Editing a minibinder against a PIN family toxin

The target is a putative toxin-antitoxin system toxin component, PIN family, from the TACK group.

Target sequence: MPSSRKRVPKAVLDTNVWVSALIWGGRPSEVVHAAEDGMIKIFASKEIIEEISQVLEYPKIKRVYEAAGMRHEELIETIIGISKLVNASLKVTLIAERPADDKFIECALAAGAGYIVSGDRHLLKKAGYEKIRIVPVGEFLGILKK

Starting binder sequence: MSKEEEFEKKMPDFEELFELADEIFELIKKAREAGATPEEIAELFREAREEWRKRNGSDYLDILRMAIEKKIEKLKESQ

All structures and binding outcomes here are computed predictions, not measurements.

1. Problem: How does the binder edit Glu8Leu affect binding? Solution: Impaired binding is predicted. Glu8, in helix 1, hydrogen-bonds to target Tyr58 and forms a salt bridge with target Lys60. Leucine can do neither, and the design has no reliable placement. The starting binder remains the parent.

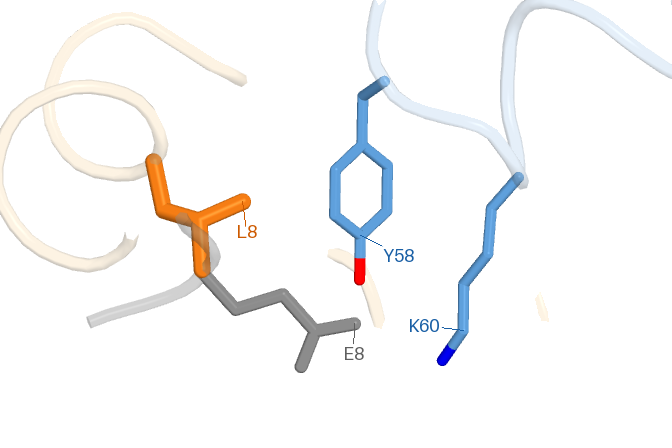
Glu8Leu is overlaid on the parent's pose near target Tyr58 and Lys60, with the old side chain gray, the new orange and target residues blue. Each close-up shows one of several predicted models, with close polar atoms joined by dashes; the text follows the consensus of the predictions, so the two can differ.

2. Problem: Do Met11Tyr, Leu17Ile and Phe25Leu together improve, impair or maintain binding? Solution: They are predicted to maintain it, so the parent stays. Loop residue Tyr11 gains a hydrogen bond to target Gln54. In helix 2, Ile17 loses target Trp24 and Ile61, while Leu25 adds target Lys60 and Val64. Gains and losses may cancel.

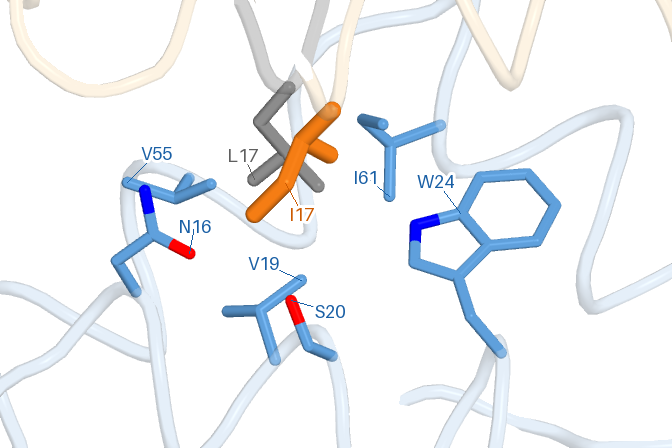
Leu17Ile is shown with target Asn16, Val19, Trp24 and Ile61.

3. Problem: Is the Asp13Ser design at least as good as the parent? Solution: No, it is predicted to fall short. Serine removes this loop residue's salt bridge to target Arg98, which may matter despite the acidic target residues nearby. The new placement is uncertain.

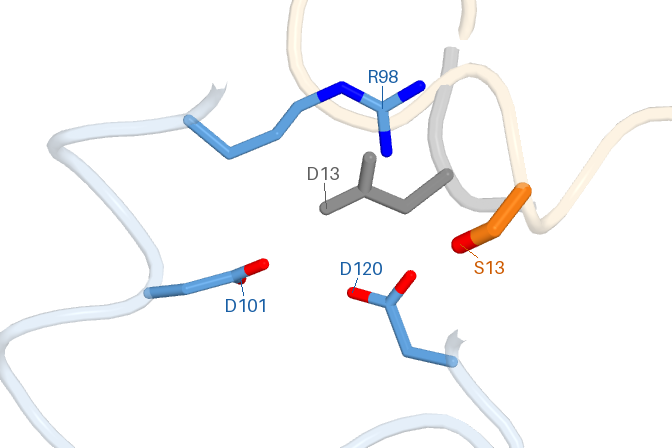
Asp13Ser is overlaid on the parent's pose near target Arg98, Asp101 and Asp120.

4. Problem: What is the outcome of Asn56Gly, Tyr60Phe and Asp62Pro? Solution: Improved binding is predicted, and all three carry forward. In helix 4, Phe60 still lies against target Trp24 but gives up tyrosine's hydrogen bond to its backbone. Binder positions 56 and 62 make no steady target contact. The contacts do not explain the gain, and no single edit can be credited.

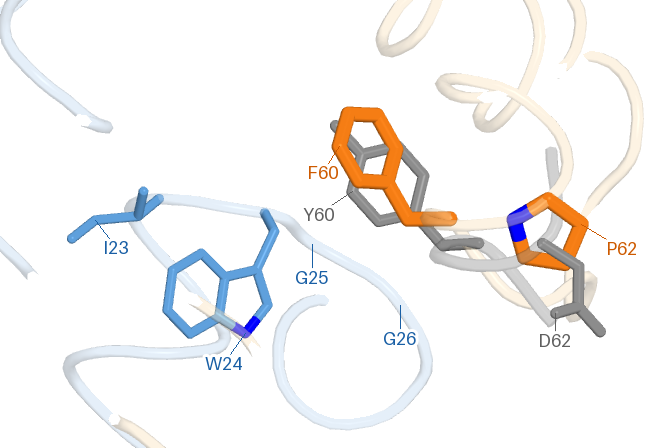
Tyr60Phe and Asp62Pro are shown with target Ile23, Trp24, Gly25 and Gly26.

5. Problem: Does Phe45Asn improve, impair or maintain binding? Solution: It is expected to impair it. Phe45, in helix 3, rests against target Val64 and Ala68. Small, polar asparagine only grazes the surface and the binder shifts, suggesting that this patch needs hydrophobic bulk.

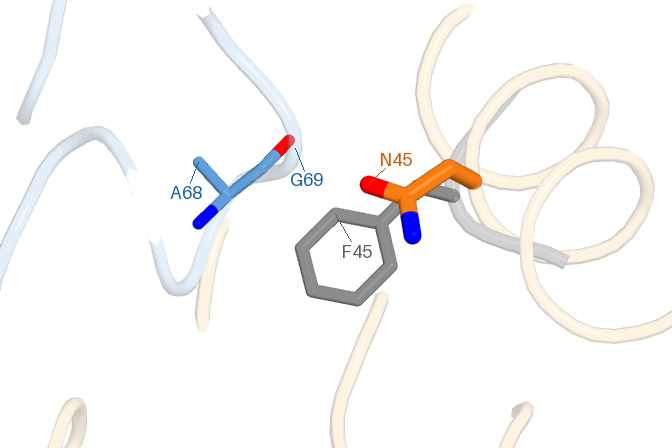
Phe45Asn is shown near target Ala68 and Gly69, with the parent overlaid on the new pose.

6. Problem: Does Ala21Leu at least match the parent? Solution: No, it is predicted to fall far short. Binder Ala21, in helix 2, sits against target Trp24. With leucine there is no dependable placement, perhaps because the space is too tight.

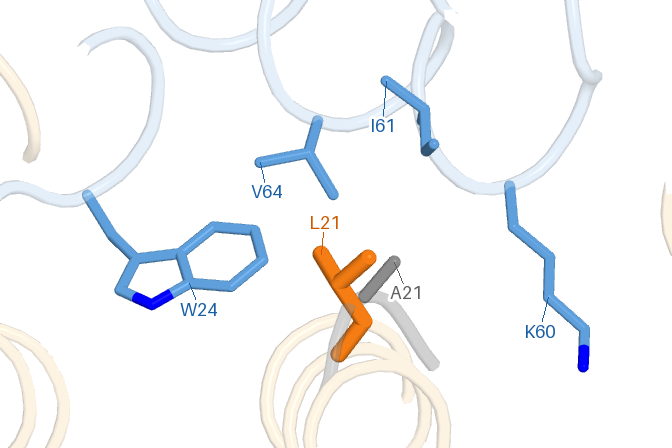
Ala21Leu is shown with target Trp24, Lys60, Ile61 and Val64.

7. Problem: How does Met11Tyr alone affect binding? Solution: Predicted binding improves, and the edit is kept. Methionine touches target Tyr58, whereas tyrosine lies against target Glu51 and Val55 and hydrogen-bonds to target Gln54. A ring with a polar tip seems to suit this mixed surface, a benefit the accompanying edits may mask in design 2.

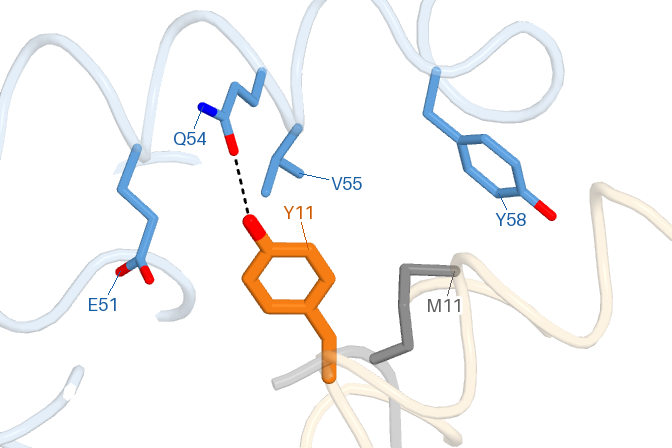
Met11Tyr is shown with target Glu51, Gln54, Val55 and Tyr58.

8. Problem: Do Asp13Leu, Leu20Phe and Ile41Tyr improve, impair or maintain binding? Solution: They are predicted to impair it greatly. In this parent, Asp13 pairs with target Arg121, Leu20 touches target Trp24, and Ile41 touches target Ala67. The design cannot be placed reliably, and lost charge, added bulk or both could be responsible.

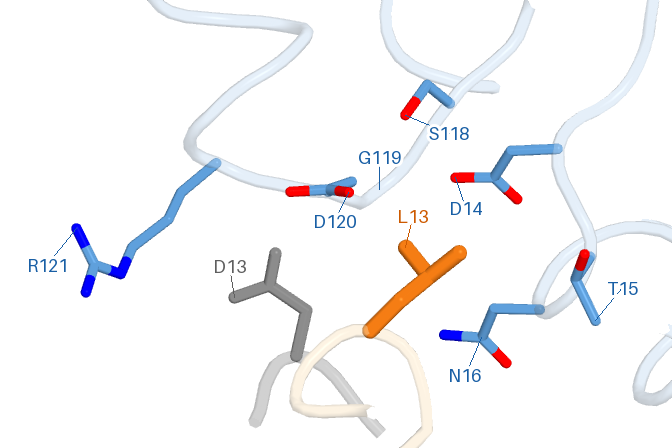
Asp13Leu is overlaid on the parent's pose near target Asn16, Asp120 and Arg121.

9. Problem: Does Asp59Gln clear the bar set by the parent? Solution: No, its predicted binding falls short. Loop residue Asp59 has no stable target contact, and glutamine merely brushes target Gly26. The contacts leave the decline unexplained.

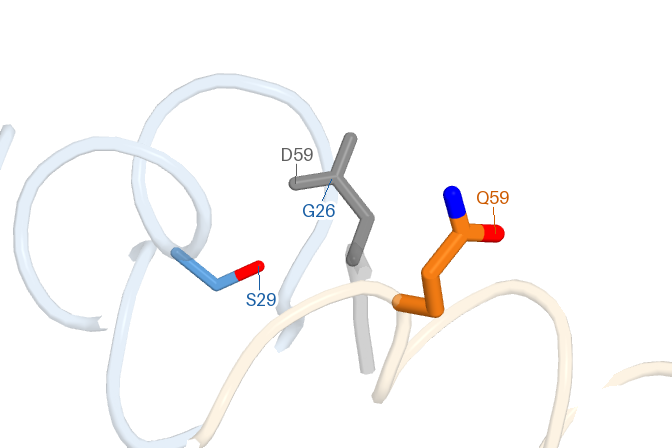
Asp59Gln is shown near target Gly26 and Ser29, with the parent overlaid on the new pose.

10. Problem: What is the outcome of Phe45Val? Solution: Impaired binding is predicted. Valine keeps target Ala68 but misses target Val64, and binder Ile41 loses target Ala67. Hydrophobicity without reach appears insufficient here.

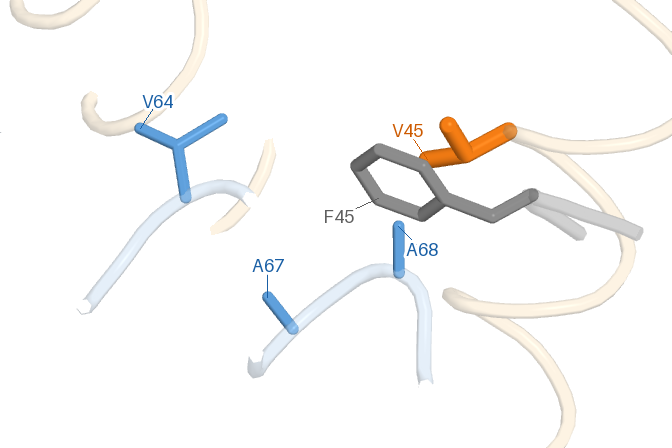
Phe45Val is shown with target Val64, Ala67 and Ala68.

11. Problem: On the current parent, does Glu8Leu improve, impair or maintain binding? Solution: It is expected to impair it. Leucine loses the hydrogen bond to target Tyr58 and the salt bridge to target Lys60. Binder Glu4 forms polar contacts with both instead, apparently without compensating.

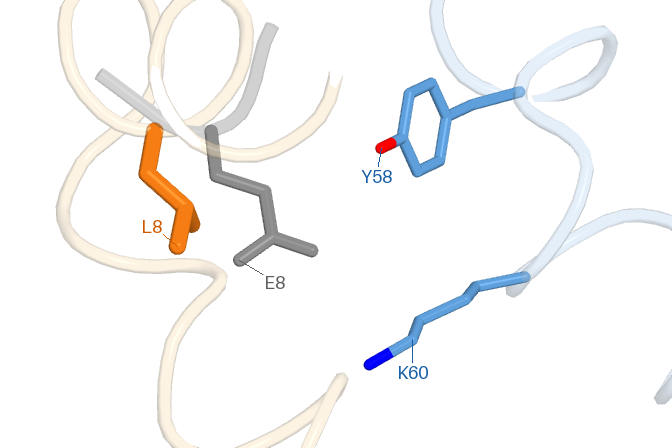
Glu8Leu is shown with target Tyr58 and Lys60.

12. Problem: Is the Phe7Val design at least as good as the parent? Solution: No, it is predicted to fall far short. Phe7, in helix 1, lies against target Gln54 and Tyr58, while valine holds neither. Binder Glu4 and Tyr11 also lose contacts, so the ring probably seats this whole segment.

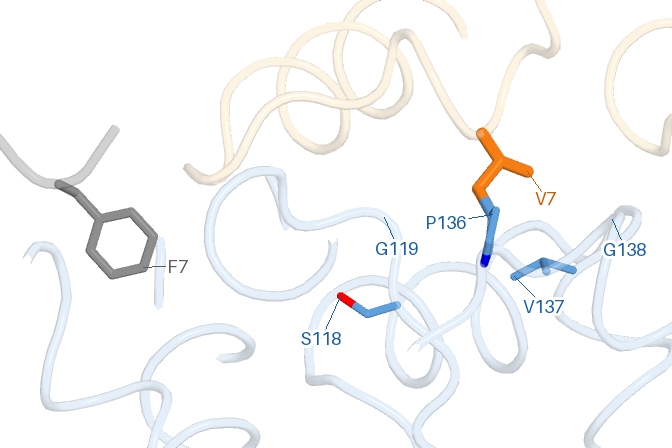
Phe7Val is shown near target Ser118, Gly119, Pro136 and Val137, with the parent overlaid on the new pose.

13. Problem: How does Trp52Asn affect binding? Solution: Predicted binding improves, giving a new parent. Trp52, in helix 3, touches target Ser29, whereas asparagine skims target Trp24 through Gly26. Binder Phe45 now reaches target Ile23, and binder Arg49 gains target Trp24 and the backbone of target Ala21. Removing bulk may let the helix settle closer.

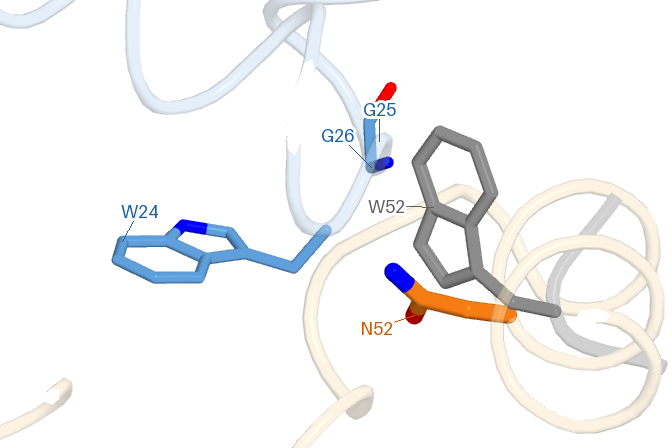
Trp52Asn is shown near target Trp24, Gly25 and Gly26, with the parent overlaid on the new pose.

14. Problem: Does Lys3Glu improve, impair or maintain binding? Solution: It is predicted to maintain it and is not kept. Neither side chain steadily engages the target from this helix 1 position. Some contacts elsewhere disappear at no evident cost, including binder Asp13's salt bridge to target Arg98.

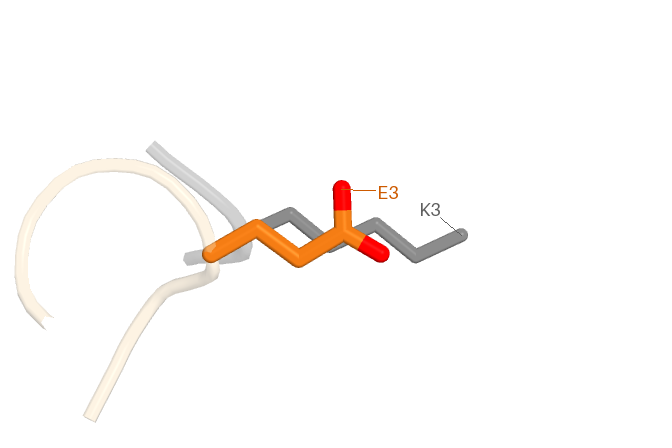
Lys3Glu is shown with no target residue close enough to draw.

15. Problem: Do Phe7Met, Asp13Tyr and Pro38Met together at least match the parent? Solution: No, predicted binding falls far short. Met7 keeps target Tyr58 but loses target Gln54, and Tyr13 touches target Arg98 without a salt bridge. These losses may outweigh Met38's closer contact with target Ala67, though the effects cannot be separated.

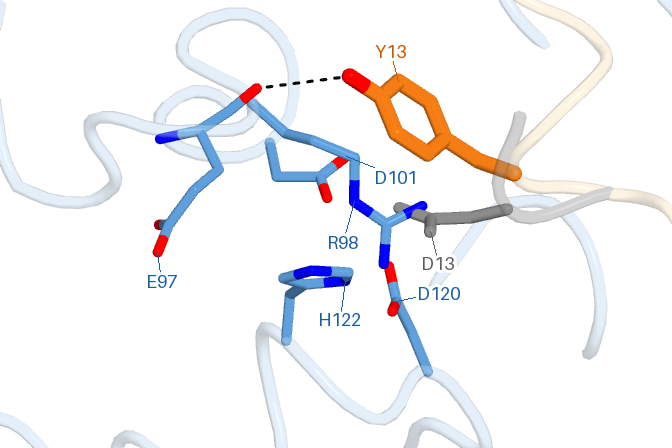
Asp13Tyr is shown with target Arg98, Asp101, Asp120 and His122.

16. Problem: What is the outcome of Arg49Lys, Ser58Asp and Ile68Val? Solution: Improved binding is predicted, and all three carry forward. In helix 3, Lys49 sheds some of arginine's contacts but keeps target Ile23, Trp24 and the hydrogen bond to target Leu22's backbone. Loop position 58, previously unengaged, gains a salt bridge to target Arg27, while binder position 68 stays off the interface. The new charge pair may help, but no edit is isolated.

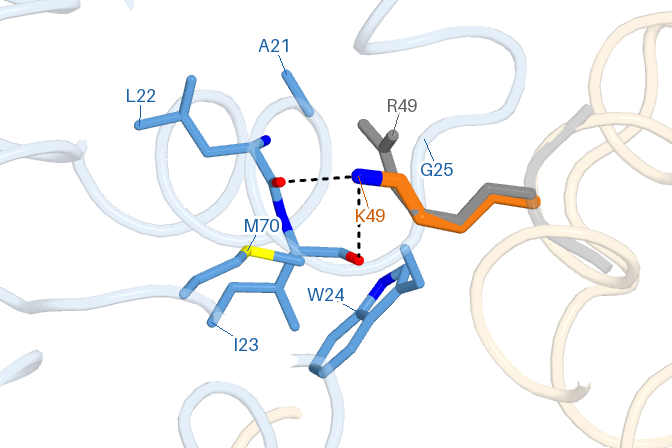
Arg49Lys is shown with target Ala21, Leu22, Ile23, Trp24 and Met70.

17. Problem: Does Ala21Met improve, impair or maintain binding? Solution: It is expected to impair it. Alanine only grazes the target in this parent, while methionine presses against target Trp24, Ile61 and Val64. However, binder Leu17, Ile24 and Asn52 all lose contacts, suggesting that the extra bulk displaces them.

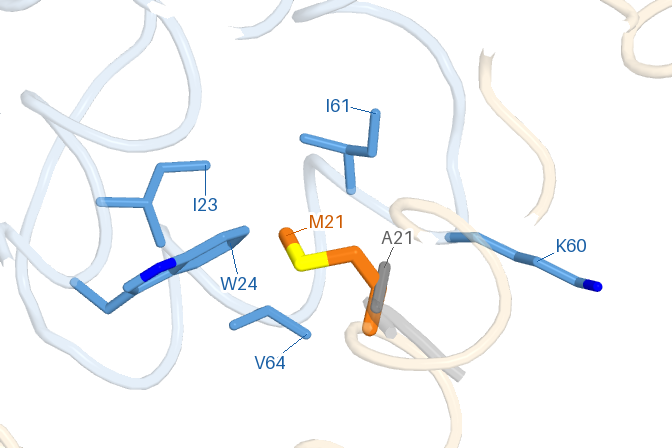
Ala21Met is shown with target Trp24, Lys60, Ile61 and Val64.

18. Problem: Does Glu26Asp clear the bar set by the parent? Solution: Yes, it is predicted to match the parent, which stays. The edit shortens an acidic side chain in helix 2 that has no lasting target contact at either length.

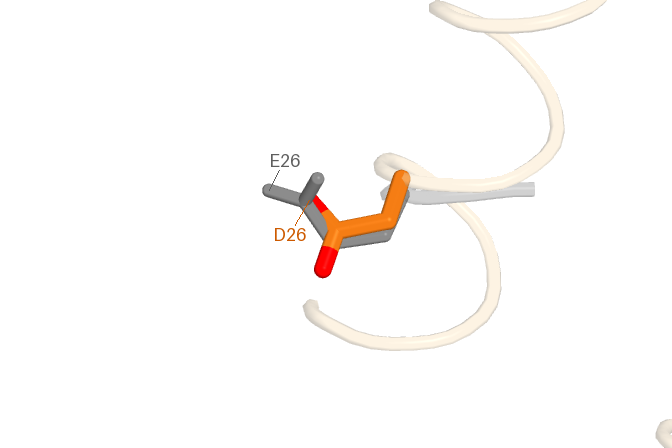
Glu26Asp is shown with no target residue close enough to draw.

19. Problem: How do Leu20Ala, Lys49Glu and Gly57Gln affect binding? Solution: Greatly impaired binding is predicted. Ala20 scarcely reaches target Trp24, and Glu49 trades target Leu22, Ile23 and Trp24 for Gly25. Loop position 57 remains marginal, and binder Phe45 loses target Ile23. Reduced coverage around target Trp24 is a plausible shared cause.

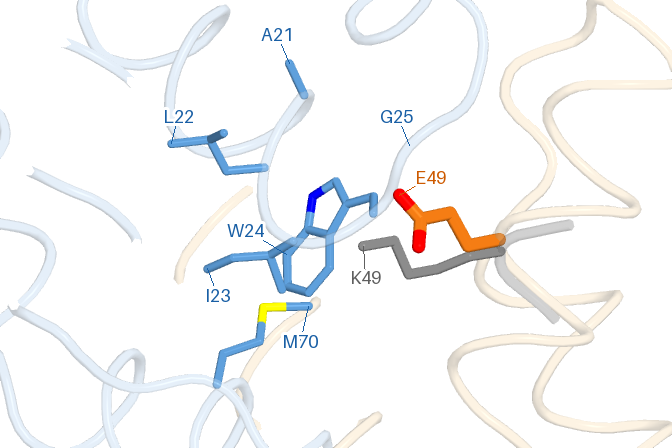
Lys49Glu is shown with target Leu22, Ile23, Trp24 and Gly25.

Design 16 is the best overall, with a confidently modelled interface and far better predicted binding than the start. It carries Met11Tyr, Arg49Lys, Trp52Asn, Asn56Gly, Ser58Asp, Tyr60Phe, Asp62Pro and Ile68Val.

Final binder sequence: MSKEEEFEKKYPDFEELFELADEIFELIKKAREAGATPEEIAELFREAKEENRKRGGDDFLPILRMAVEKKIEKLKESQ

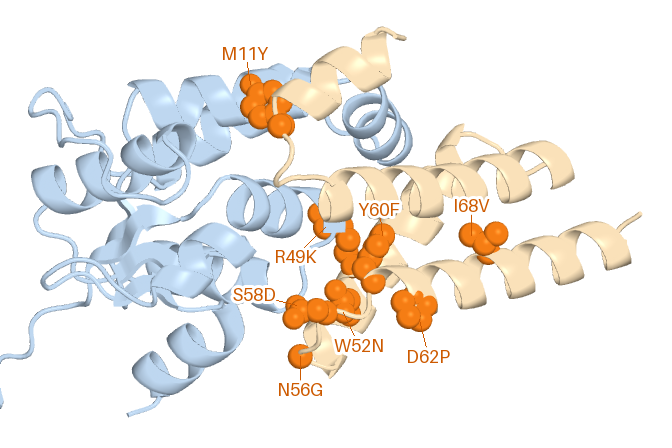
The final complex shows the target in pale blue and the binder in pale orange, with side chains that differ from the start as orange spheres.

The predictions favor aromatic side chains at three binder positions: Phe7 against target Gln54 and Tyr58, Tyr11 against target Glu51, Gln54 and Val55, and Phe45 against target Ile23, Val64, Ala68 and Met70. In the best design, hydrophobic binder residues Leu17, Leu20, Ile24 and Phe60 also surround target Trp24.

Among polar contacts, the predictions favor binder Glu8 beside target Tyr58 and Lys60, and binder Asp13 near the target's arginines, although its partner varies. Binder Asn52 and Lys49 hydrogen-bond to the target backbone, and binder Asp58 pairs with target Arg27, though Lys49 and Asp58 are supported only as part of a combined edit.

They disfavor enlarging binder Ala21, keeping tryptophan at position 52, shrinking Phe7 or Phe45, and replacing the binder's acids at positions 8, 13 and 59 with the neutral residues tried.